The target is TRAF-interacting protein with FHA domain-containing protein A.

Target sequence: MSSFEDADTEETVTCLQLTVYHPSQLQRGIFQSINFSKREKLPSSEVVKFGRNSSTCHYIFQDKQASRVQFSLHPFKHFNSSVLSFEIKNLSRKTSLIVDSQELGYLNKMHLPYRCMVRFGEYQFLLEKEDGESLESFETQFISSPRPLLQEISWPAQSPVPEDGHFSSGSTQSSFPTEMDENEW

Starting binder: SNYYGLSAEELMEVFRRWNLSEEDREYVREAYRMYKETSDERRRRYLLNYLRQAAYFFEYYLAQQ

Modelled complex:
């Protein structure tokens, strides 16, 4: 197989699809700065920030009630993996970041599964990862949903841990709820 | 795919022909009304793209039924 030509073989890239929803998205143009028309290619060295501050965030929410920097996505590779993974980190002091059933306070982070729901305030994101061969870059693709992504209610309330949710949801005296129900203690 | 080649008016005709719920119909009608009324080109482009994305979304959902 020596004198062969593999010039036609091109590495696929990981695609992170983000389906987004906010109940005021139409009336307030929440996602007006997001380009829904095509995929955007980004280097895997880049930490991607979301928020209202146009000078620091890569993806910008047109929403005065959003944090200047709300959360970030950090691509990385596990030692034993051949594909990119993503870590999400809450950068907001004002709101918790809910990833499926996990609640992340300020500066808390977790590794994302292949498919997950990310929420803060009234924002809903469905994140879906399709693996690619390249570790040097990835793509984002945004989809706008005209409907809420949650049928509502059924999953985060299904598994409370009442006596020791002190750290995230039932702990002793998180003194102020921001995006949490007051009864989360 | 095809929906980015359509005008807002053509998109509204597509929505009229589909069997959408009244809630979904009202949603796209409101987006179209805002598209016609705004004088801000950035907002007009956003609203047109919003209609395009709604078309892809509804097409997918109708195919699942």
């Amino acid at each position: 197989m020596s004198s062969f030509e593999d010039a036609d073989t091109e590495e696929t890239v990981t695609c992170l699809q983000l389906t987004v929803y906010h109940p005021s998205q139409l009336q307030r143009g929440i996602f007006q700065s997001i380009n829904f028309s095509k995929r955007e290619k980004l280097p895997s060295s880049e930490v991607v920030k979301f928020g209202r501050n146009s000078s620091t965030c890569h993806y910008i929410f047109q929403d005065k009630q959003a944090s200047r920097v709300q959360f970030s996505l950090h691509p990385f590779k596990h030692f034993n993996s051949s594909v990119l993974s993503f870590e999400i980190k809450n950068l907001s002091r004002k709101t918790s970041l809910i990833v499926d059933s996990q609640e992340l306070g300020y500066l808390n982070k977790m590794h994302l599964p292949y498919r997950c729901m990310v929420r803060f305030g009234e924002y809903q994101f469905l994140l879906e990862k399709e693996d690619g061969e390249s570790l040097e870059s990835f793509e984002t693709q945004f989809i706008s949903s005209p409907r809420p992504l949650l049928q509502e209610i059924s999953w985060p309330a299904q598994s409370p841990v009442p006596e020791d949710g002190h750290f995230s949801s039932g702990s002793t005296q998180s003194s102020f709820p921001t995006e949490m129900d007051e009864n989360e203690w | 795919s095809n929906y980015y080649g359509l005008s807002a008016e053509e998109l509204m005709e597509v929505f009229r022909r589909w069997n959408l719920s009244e809630e979904d119909r009202e949603y796209v009608r409101e987006a179209y009304r805002m598209y016609k009324e705004t004088s801000d080109e950035r907002r007009r482009r956003y609203l047109l793209n919003y209609l395009r994305q709604a078309a892809y979304f509804f097409e997918y959902y109708l195919a699942q039924q």

All structures and binding outcomes here are computed predictions, not measurements.

## Trial 1: Positions 31, 42 and 46

What happens when the starting binder, our first reference, takes valine in place of Ala31 in helix 2, with serine in place of Arg42 and arginine in place of Tyr46 in helix 3?

Predicted binding is weaker, and the reference stays. Tyr46 lies against target Gly29, Phe31 and Gln32 and hydrogen-bonds to the backbone of target Gln25, whereas Arg46 only grazes Gln32. Ser42 makes no lasting contact, and Val31 meets target Leu26 as alanine does. Losing the ring is a likely cause, though it is not tested alone.

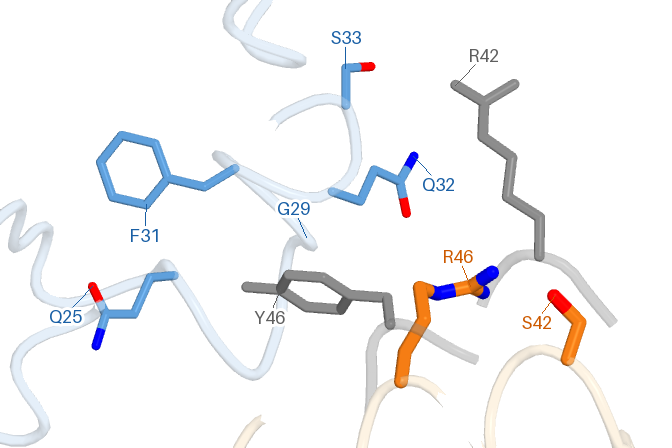
Arginine in place of Tyr46 and serine in place of Arg42 near target Gln25, Phe31 and Gln32, with old side chains gray, new ones orange and target residues blue. Dashes in these pictures mark polar contacts in a single prediction; only those that persist from model to model count as bonds in the text.

## Trial 2: Positions 42, 43 and 53

How does helix 3 respond to serine in place of Arg42, tyrosine in place of Arg43 and tryptophan in place of Gln53?

The set is predicted to be very harmful and is dropped. In the reference, Arg43 and Gln53 hydrogen-bond to the target backbone at Gln27 and Phe36, respectively. The variant cannot be placed reliably on the target, so crowding by tryptophan is only a guess.

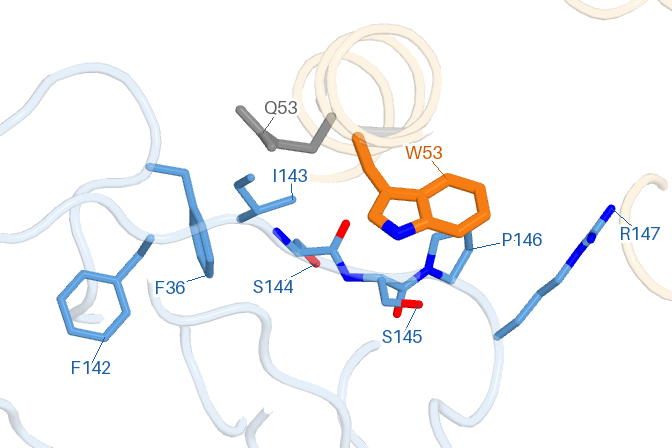
Tryptophan in place of Gln53, overlaid on the reference pose near target Phe36 and Ser144.

## Trial 3: Positions 42 and 53

What about glutamine in place of Arg42 and serine in place of Gln53?

Predicted binding is stronger, and this becomes the reference. Ser53 trades glutamine's hydrogen bond to the backbone of target Phe36 for one to the backbone of target Ser144. Gln42 settles against target Gln32, which arginine only brushes. A short polar side chain seems to suit position 53, but either mutation could supply the gain.

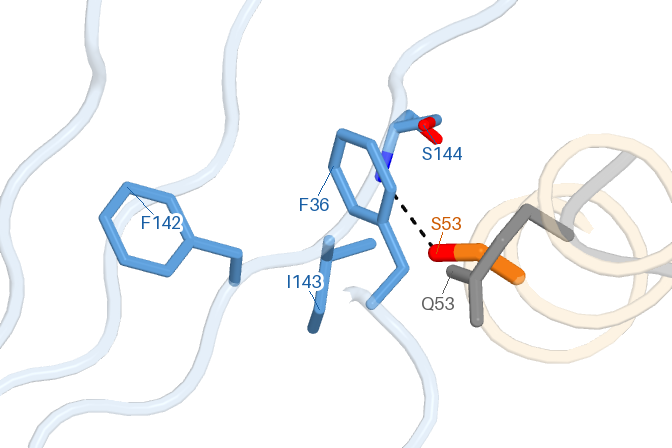
Serine in place of Gln53, beside target Phe36 and Ser144.

## Trial 4: Positions 24 and 46

What follows from glutamate in place of Asp24 in helix 2, together with arginine in place of Tyr46?

The pair is predicted to be harmful, so the reference holds. Either acid at binder position 24 forms a salt bridge with target Arg147. Arg46 gains a hydrogen bond to target Gln32 but gives up tyrosine's contacts with target Gln25, Phe31 and Phe36. A flexible, charged side chain probably serves those phenylalanines less well than a ring does.

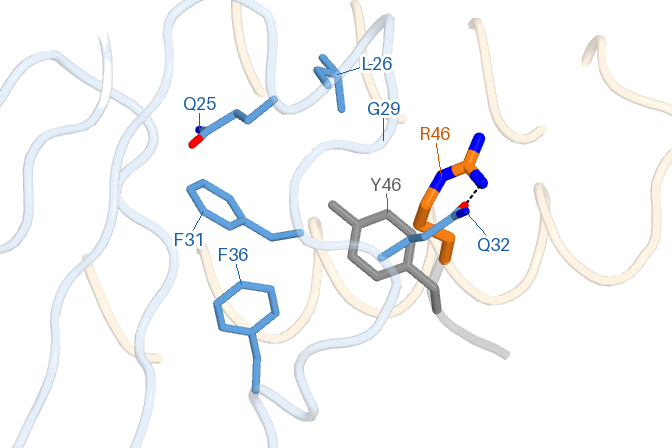
Arginine in place of Tyr46, with target Gln25, Phe31, Gln32 and Phe36.

## Trial 5: Position 60

Does arginine in place of Tyr60, late in helix 3, make a difference?

This single mutation is predicted to be helpful and joins the reference. Tyrosine hardly reaches target Glu128, while arginine forms a salt bridge with it and a hydrogen bond to target Gln17. Its length and charge plausibly suit these polar residues on the target's strands.

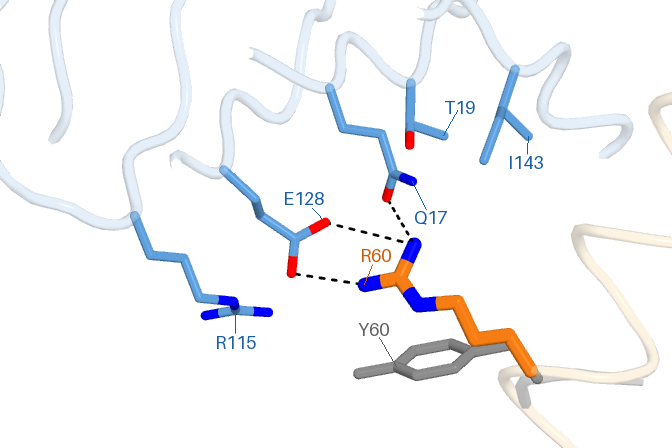
Arginine in place of Tyr60, near target Gln17, Glu128 and Ile143.

## Trial 6: Positions 26, 31 and 43

How does the binder fare with glycine in place of both Glu26 and Ala31 in helix 2, plus lysine in place of Arg43?

Predicted binding is stronger, and all three mutations carry forward. Binder position 26 has no stable contact either way, and Gly31 largely loses touch with target Leu26. Lys43 keeps arginine's hydrogen bond to the backbone of target Gln27. Binder Gln42 gains a bond to target Gln32, while binder Tyr50 loses one to target Gln25. These contacts do not explain the gain, especially as glycine usually destabilizes helices.

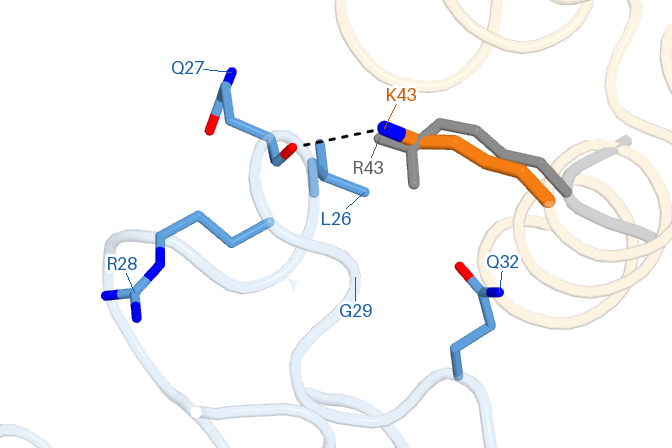
Lysine in place of Arg43, beside target Leu26 and Gln27.

## Trial 7: Positions 4 and 61

What is the effect of leucine in place of Tyr4, in the opening loop, and isoleucine in place of Tyr61, in helix 3?

The pair is predicted to be harmless but brings no gain, so the reference stays. Leu4 still meets target Ser37 but loses the hydrogen bond to the backbone of target Phe36. Ile61 only skims target Arg147, to which tyrosine hydrogen-bonds. Neither tyrosine appears essential.

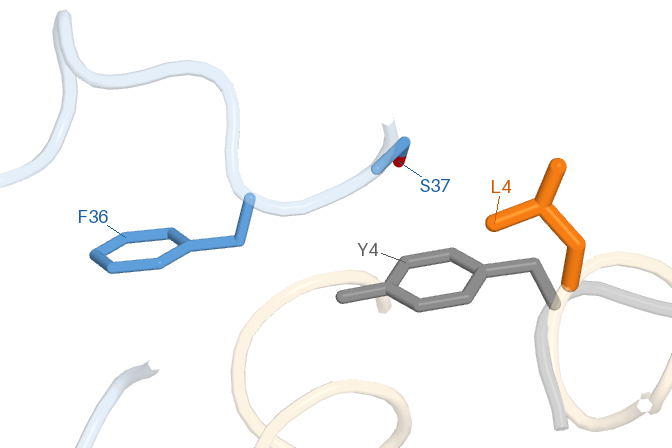
Leucine in place of Tyr4, with target Phe36 and Ser37.

## Trial 8: Positions 19, 50 and 61

What comes of aspartate in place of Asn19, in a loop, with tryptophan in place of Tyr50 and leucine in place of Tyr61, in helix 3?

Together they are predicted to be helpful, giving a new reference. Tyr50 rests on target Leu26 and Pro146. Trp50 keeps both contacts, hydrogen-bonds to target Gln25, and bonds through its backbone to target Ser144. Asp19 makes no lasting contact, and Leu61 mostly lets go of target Arg147. The larger ring, bridging two stretches of the target, is the likeliest contributor, though it is not isolated.

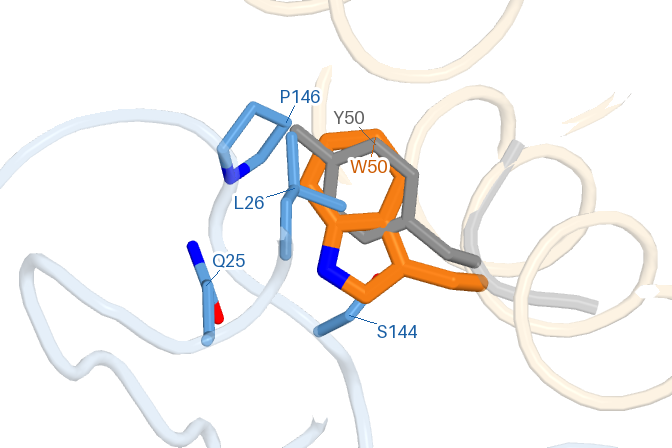
Tryptophan in place of Tyr50, among target Gln25, Leu26, Ser144 and Pro146.

## Trial 9: Position 53

What does leucine in place of Ser53 do on its own?

Predicted binding is weaker, and serine stays. Leucine still lies against target Phe36 and Ser144, but has no hydroxyl to bond with the Ser144 backbone. Binder Glu30 also loses its contacts with target Leu26 and Gln27. This suggests that added hydrophobic bulk cannot replace serine's compact, polar fit.

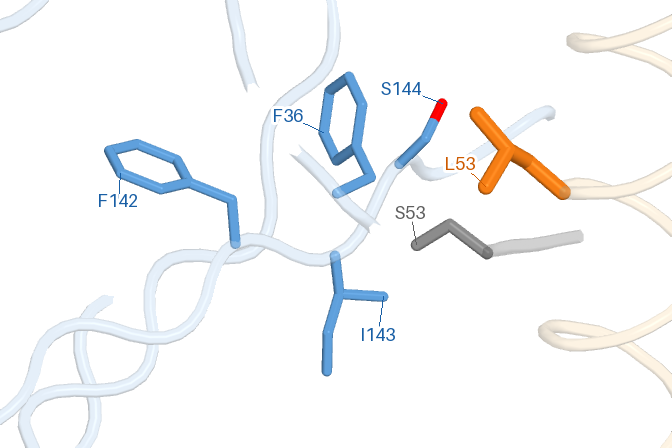
Leucine in place of Ser53, beside target Phe36 and Ser144.

## Trial 10: Positions 30, 50 and 53

How do serine in place of Glu30 in helix 2, proline in place of Trp50 and phenylalanine in place of Ser53 work together?

They are predicted to be very harmful, and none is kept. No trustworthy complex emerges. The mutations remove side chains that hydrogen-bond to target Gln27, Gln25 and Ser144, and proline, lacking a backbone amide hydrogen, may also disrupt helix 3.

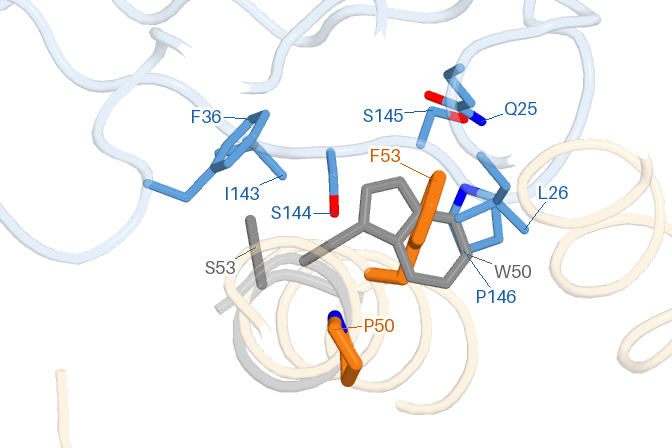
Phenylalanine in place of Ser53 and proline in place of Trp50, overlaid on the reference pose near target Gln25, Phe36 and Ser144.

## Trial 11: Positions 42, 46 and 50

What if helix 3 carries lysine in place of Gln42, arginine in place of Tyr46 and tyrosine in place of Trp50?

Predicted binding is much weaker, leaving the reference as it is. Lys42 loses a faint contact with target Gln32. Arg46 bonds to the backbone of target Leu26 but leaves target Phe31 and Phe36, while Tyr50 lacks tryptophan's links to target Gln25 and Ser144. Disturbing two neighboring anchors at once may explain the size of the loss.

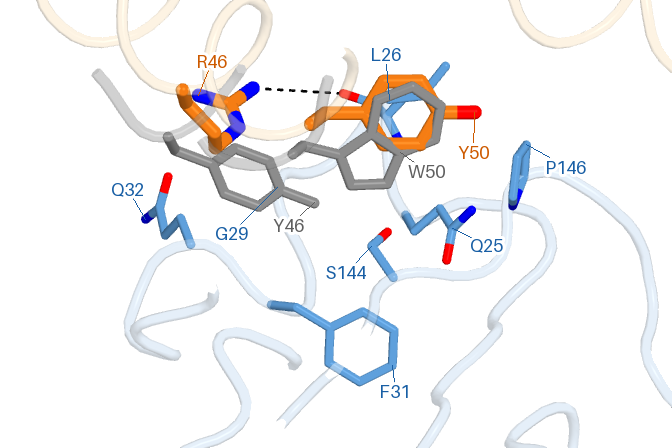
Tyrosine in place of Trp50 and arginine in place of Tyr46, with target Gln25, Leu26, Phe31 and Pro146.

## Trial 12: Positions 46 and 60

Where do phenylalanine in place of Tyr46 and methionine in place of Arg60 leave the design?

Predicted binding is about the same, and the reference is retained. Phe46 loses the hydrogen bond to the backbone of target Gln25 but stays against target Phe31, Gln32 and Phe36, suggesting that the ring matters more than the hydroxyl. Arg60, which in this reference bonds to target Gln17 without the earlier salt bridge, gives way to a methionine resting on target Ile143. Flexible reach may matter more than charge there.

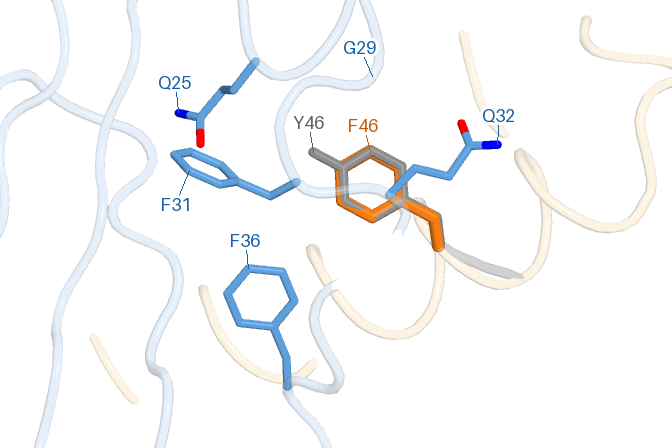
Phenylalanine in place of Tyr46, among target Gln25, Phe31, Gln32 and Phe36.

## Trial 13: Positions 49, 53 and 58

What results from glutamine in place of Asn49, asparagine in place of Ser53 and tryptophan in place of Phe58, all in helix 3?

The combination is predicted to be very harmful and is set aside. Binder position 49 remains at the fringe of the interface, and either ring at 58 meets target Pro146. Asn53 loses serine's bond to the backbone of target Ser144, and binder Trp50 loses its bond to target Gln25. Polarity alone may not be enough at 53, although the bulkier Trp58 could also contribute.

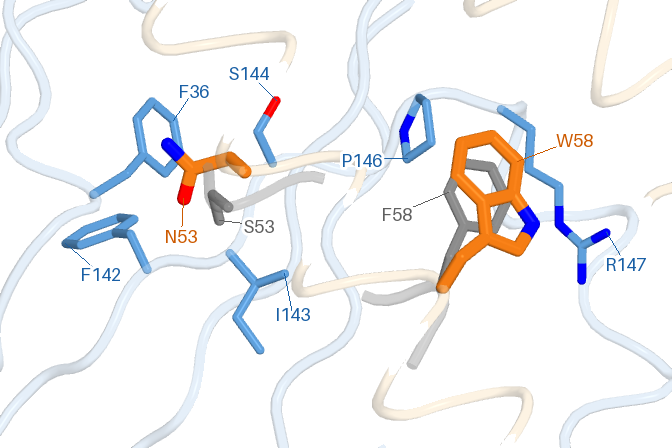
Asparagine in place of Ser53 and tryptophan in place of Phe58, near target Phe36, Ser144 and Pro146.

## Trial 14: Positions 50 and 53

How about phenylalanine in place of Trp50, with the original glutamine in place of Ser53?

Predicted binding is far weaker, so neither is adopted. Phe50 touches target Leu26 and Pro146 but has no ring nitrogen to bond with target Gln25. Gln53 bonds once more to the target backbone at Phe36 instead of Ser144, and binder Ala54 loses its bond to that same serine. Trp50 and Ser53 appear to secure this region together.

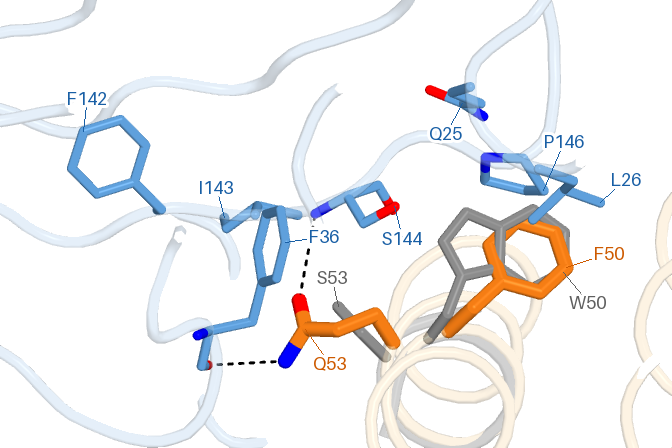
Phenylalanine in place of Trp50 and glutamine in place of Ser53 near target Gln25, Phe36 and Ser144, with the reference overlaid on the new pose.

## Trial 15: Positions 24, 54 and 56

What happens with leucine in place of Asp24 in helix 2, and arginine in place of both Ala54 and Tyr56 in helix 3?

These mutations are predicted to be very harmful, and the reference stands. The variant's placement is too uncertain to read. In the reference, Asp24 pairs with target Arg147, Ala54 sits against target Pro146, and Tyr56 covers target Ile143. Leucine cannot form that salt bridge, and the arginines probably suit those nonpolar partners poorly.

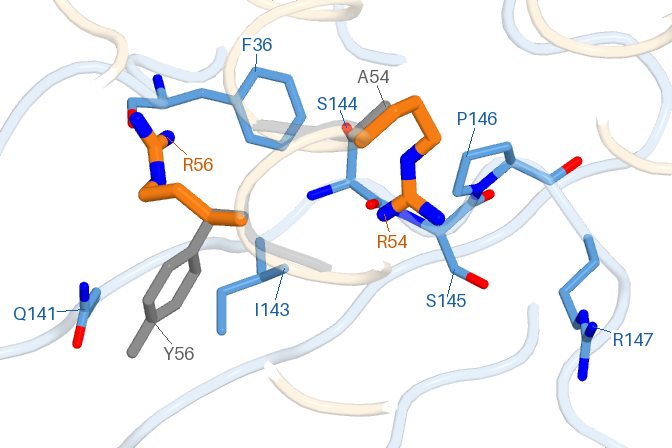
Arginine in place of both Ala54 and Tyr56, overlaid on the reference pose near target Ile143, Pro146 and Arg147.

## What the predictions favor

The best design comes from trial 8 and includes the mutations of trials 3, 5 and 6. Its predicted binding is much stronger than the starting binder's, and its interface is modelled with confidence.

Final binder: SNYYGLSAEELMEVFRRWDLSEEDRGYVREGYRMYKETSDEQKRRYLLNWLRSAAYFFERLLAQQ

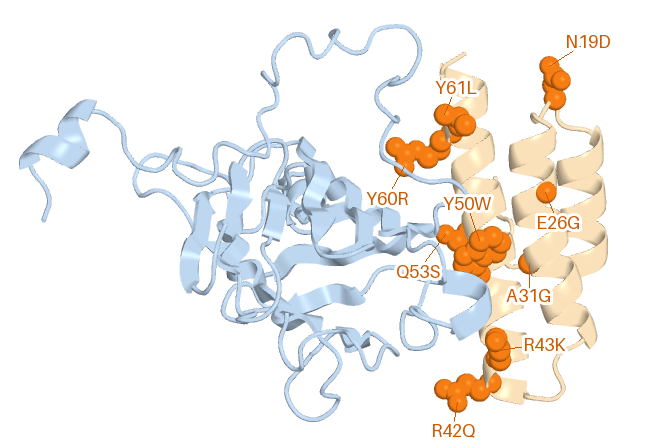
The final complex, with the target pale blue, the binder pale orange and side chains that differ from the start as orange spheres.

The predictions favor an interface centered on binder helix 3: an aromatic ring at 46 against target Phe31 and Phe36, tryptophan at 50 spanning target Gln25 and Pro146, and serine at 53 bonding to the backbone of target Ser144. Small Ala54 and the rings of Tyr56, Phe57 and Phe58 cover the target from Ile143 to Arg147, and a long, flexible arginine or methionine appears to suit binder position 60. From helix 2, Asp24 offers an acid to target Arg147, while Glu30 and Met34 meet target Leu26 and Gln27. Most of these preferences are inferred from contacts or combined mutations.

Binder positions 4 and 61 appear tolerant. The predictions disfavor designs with arginine at 46, smaller rings or proline at 50, larger side chains at 53, or arginines at 54 and 56 combined with loss of the acid at 24.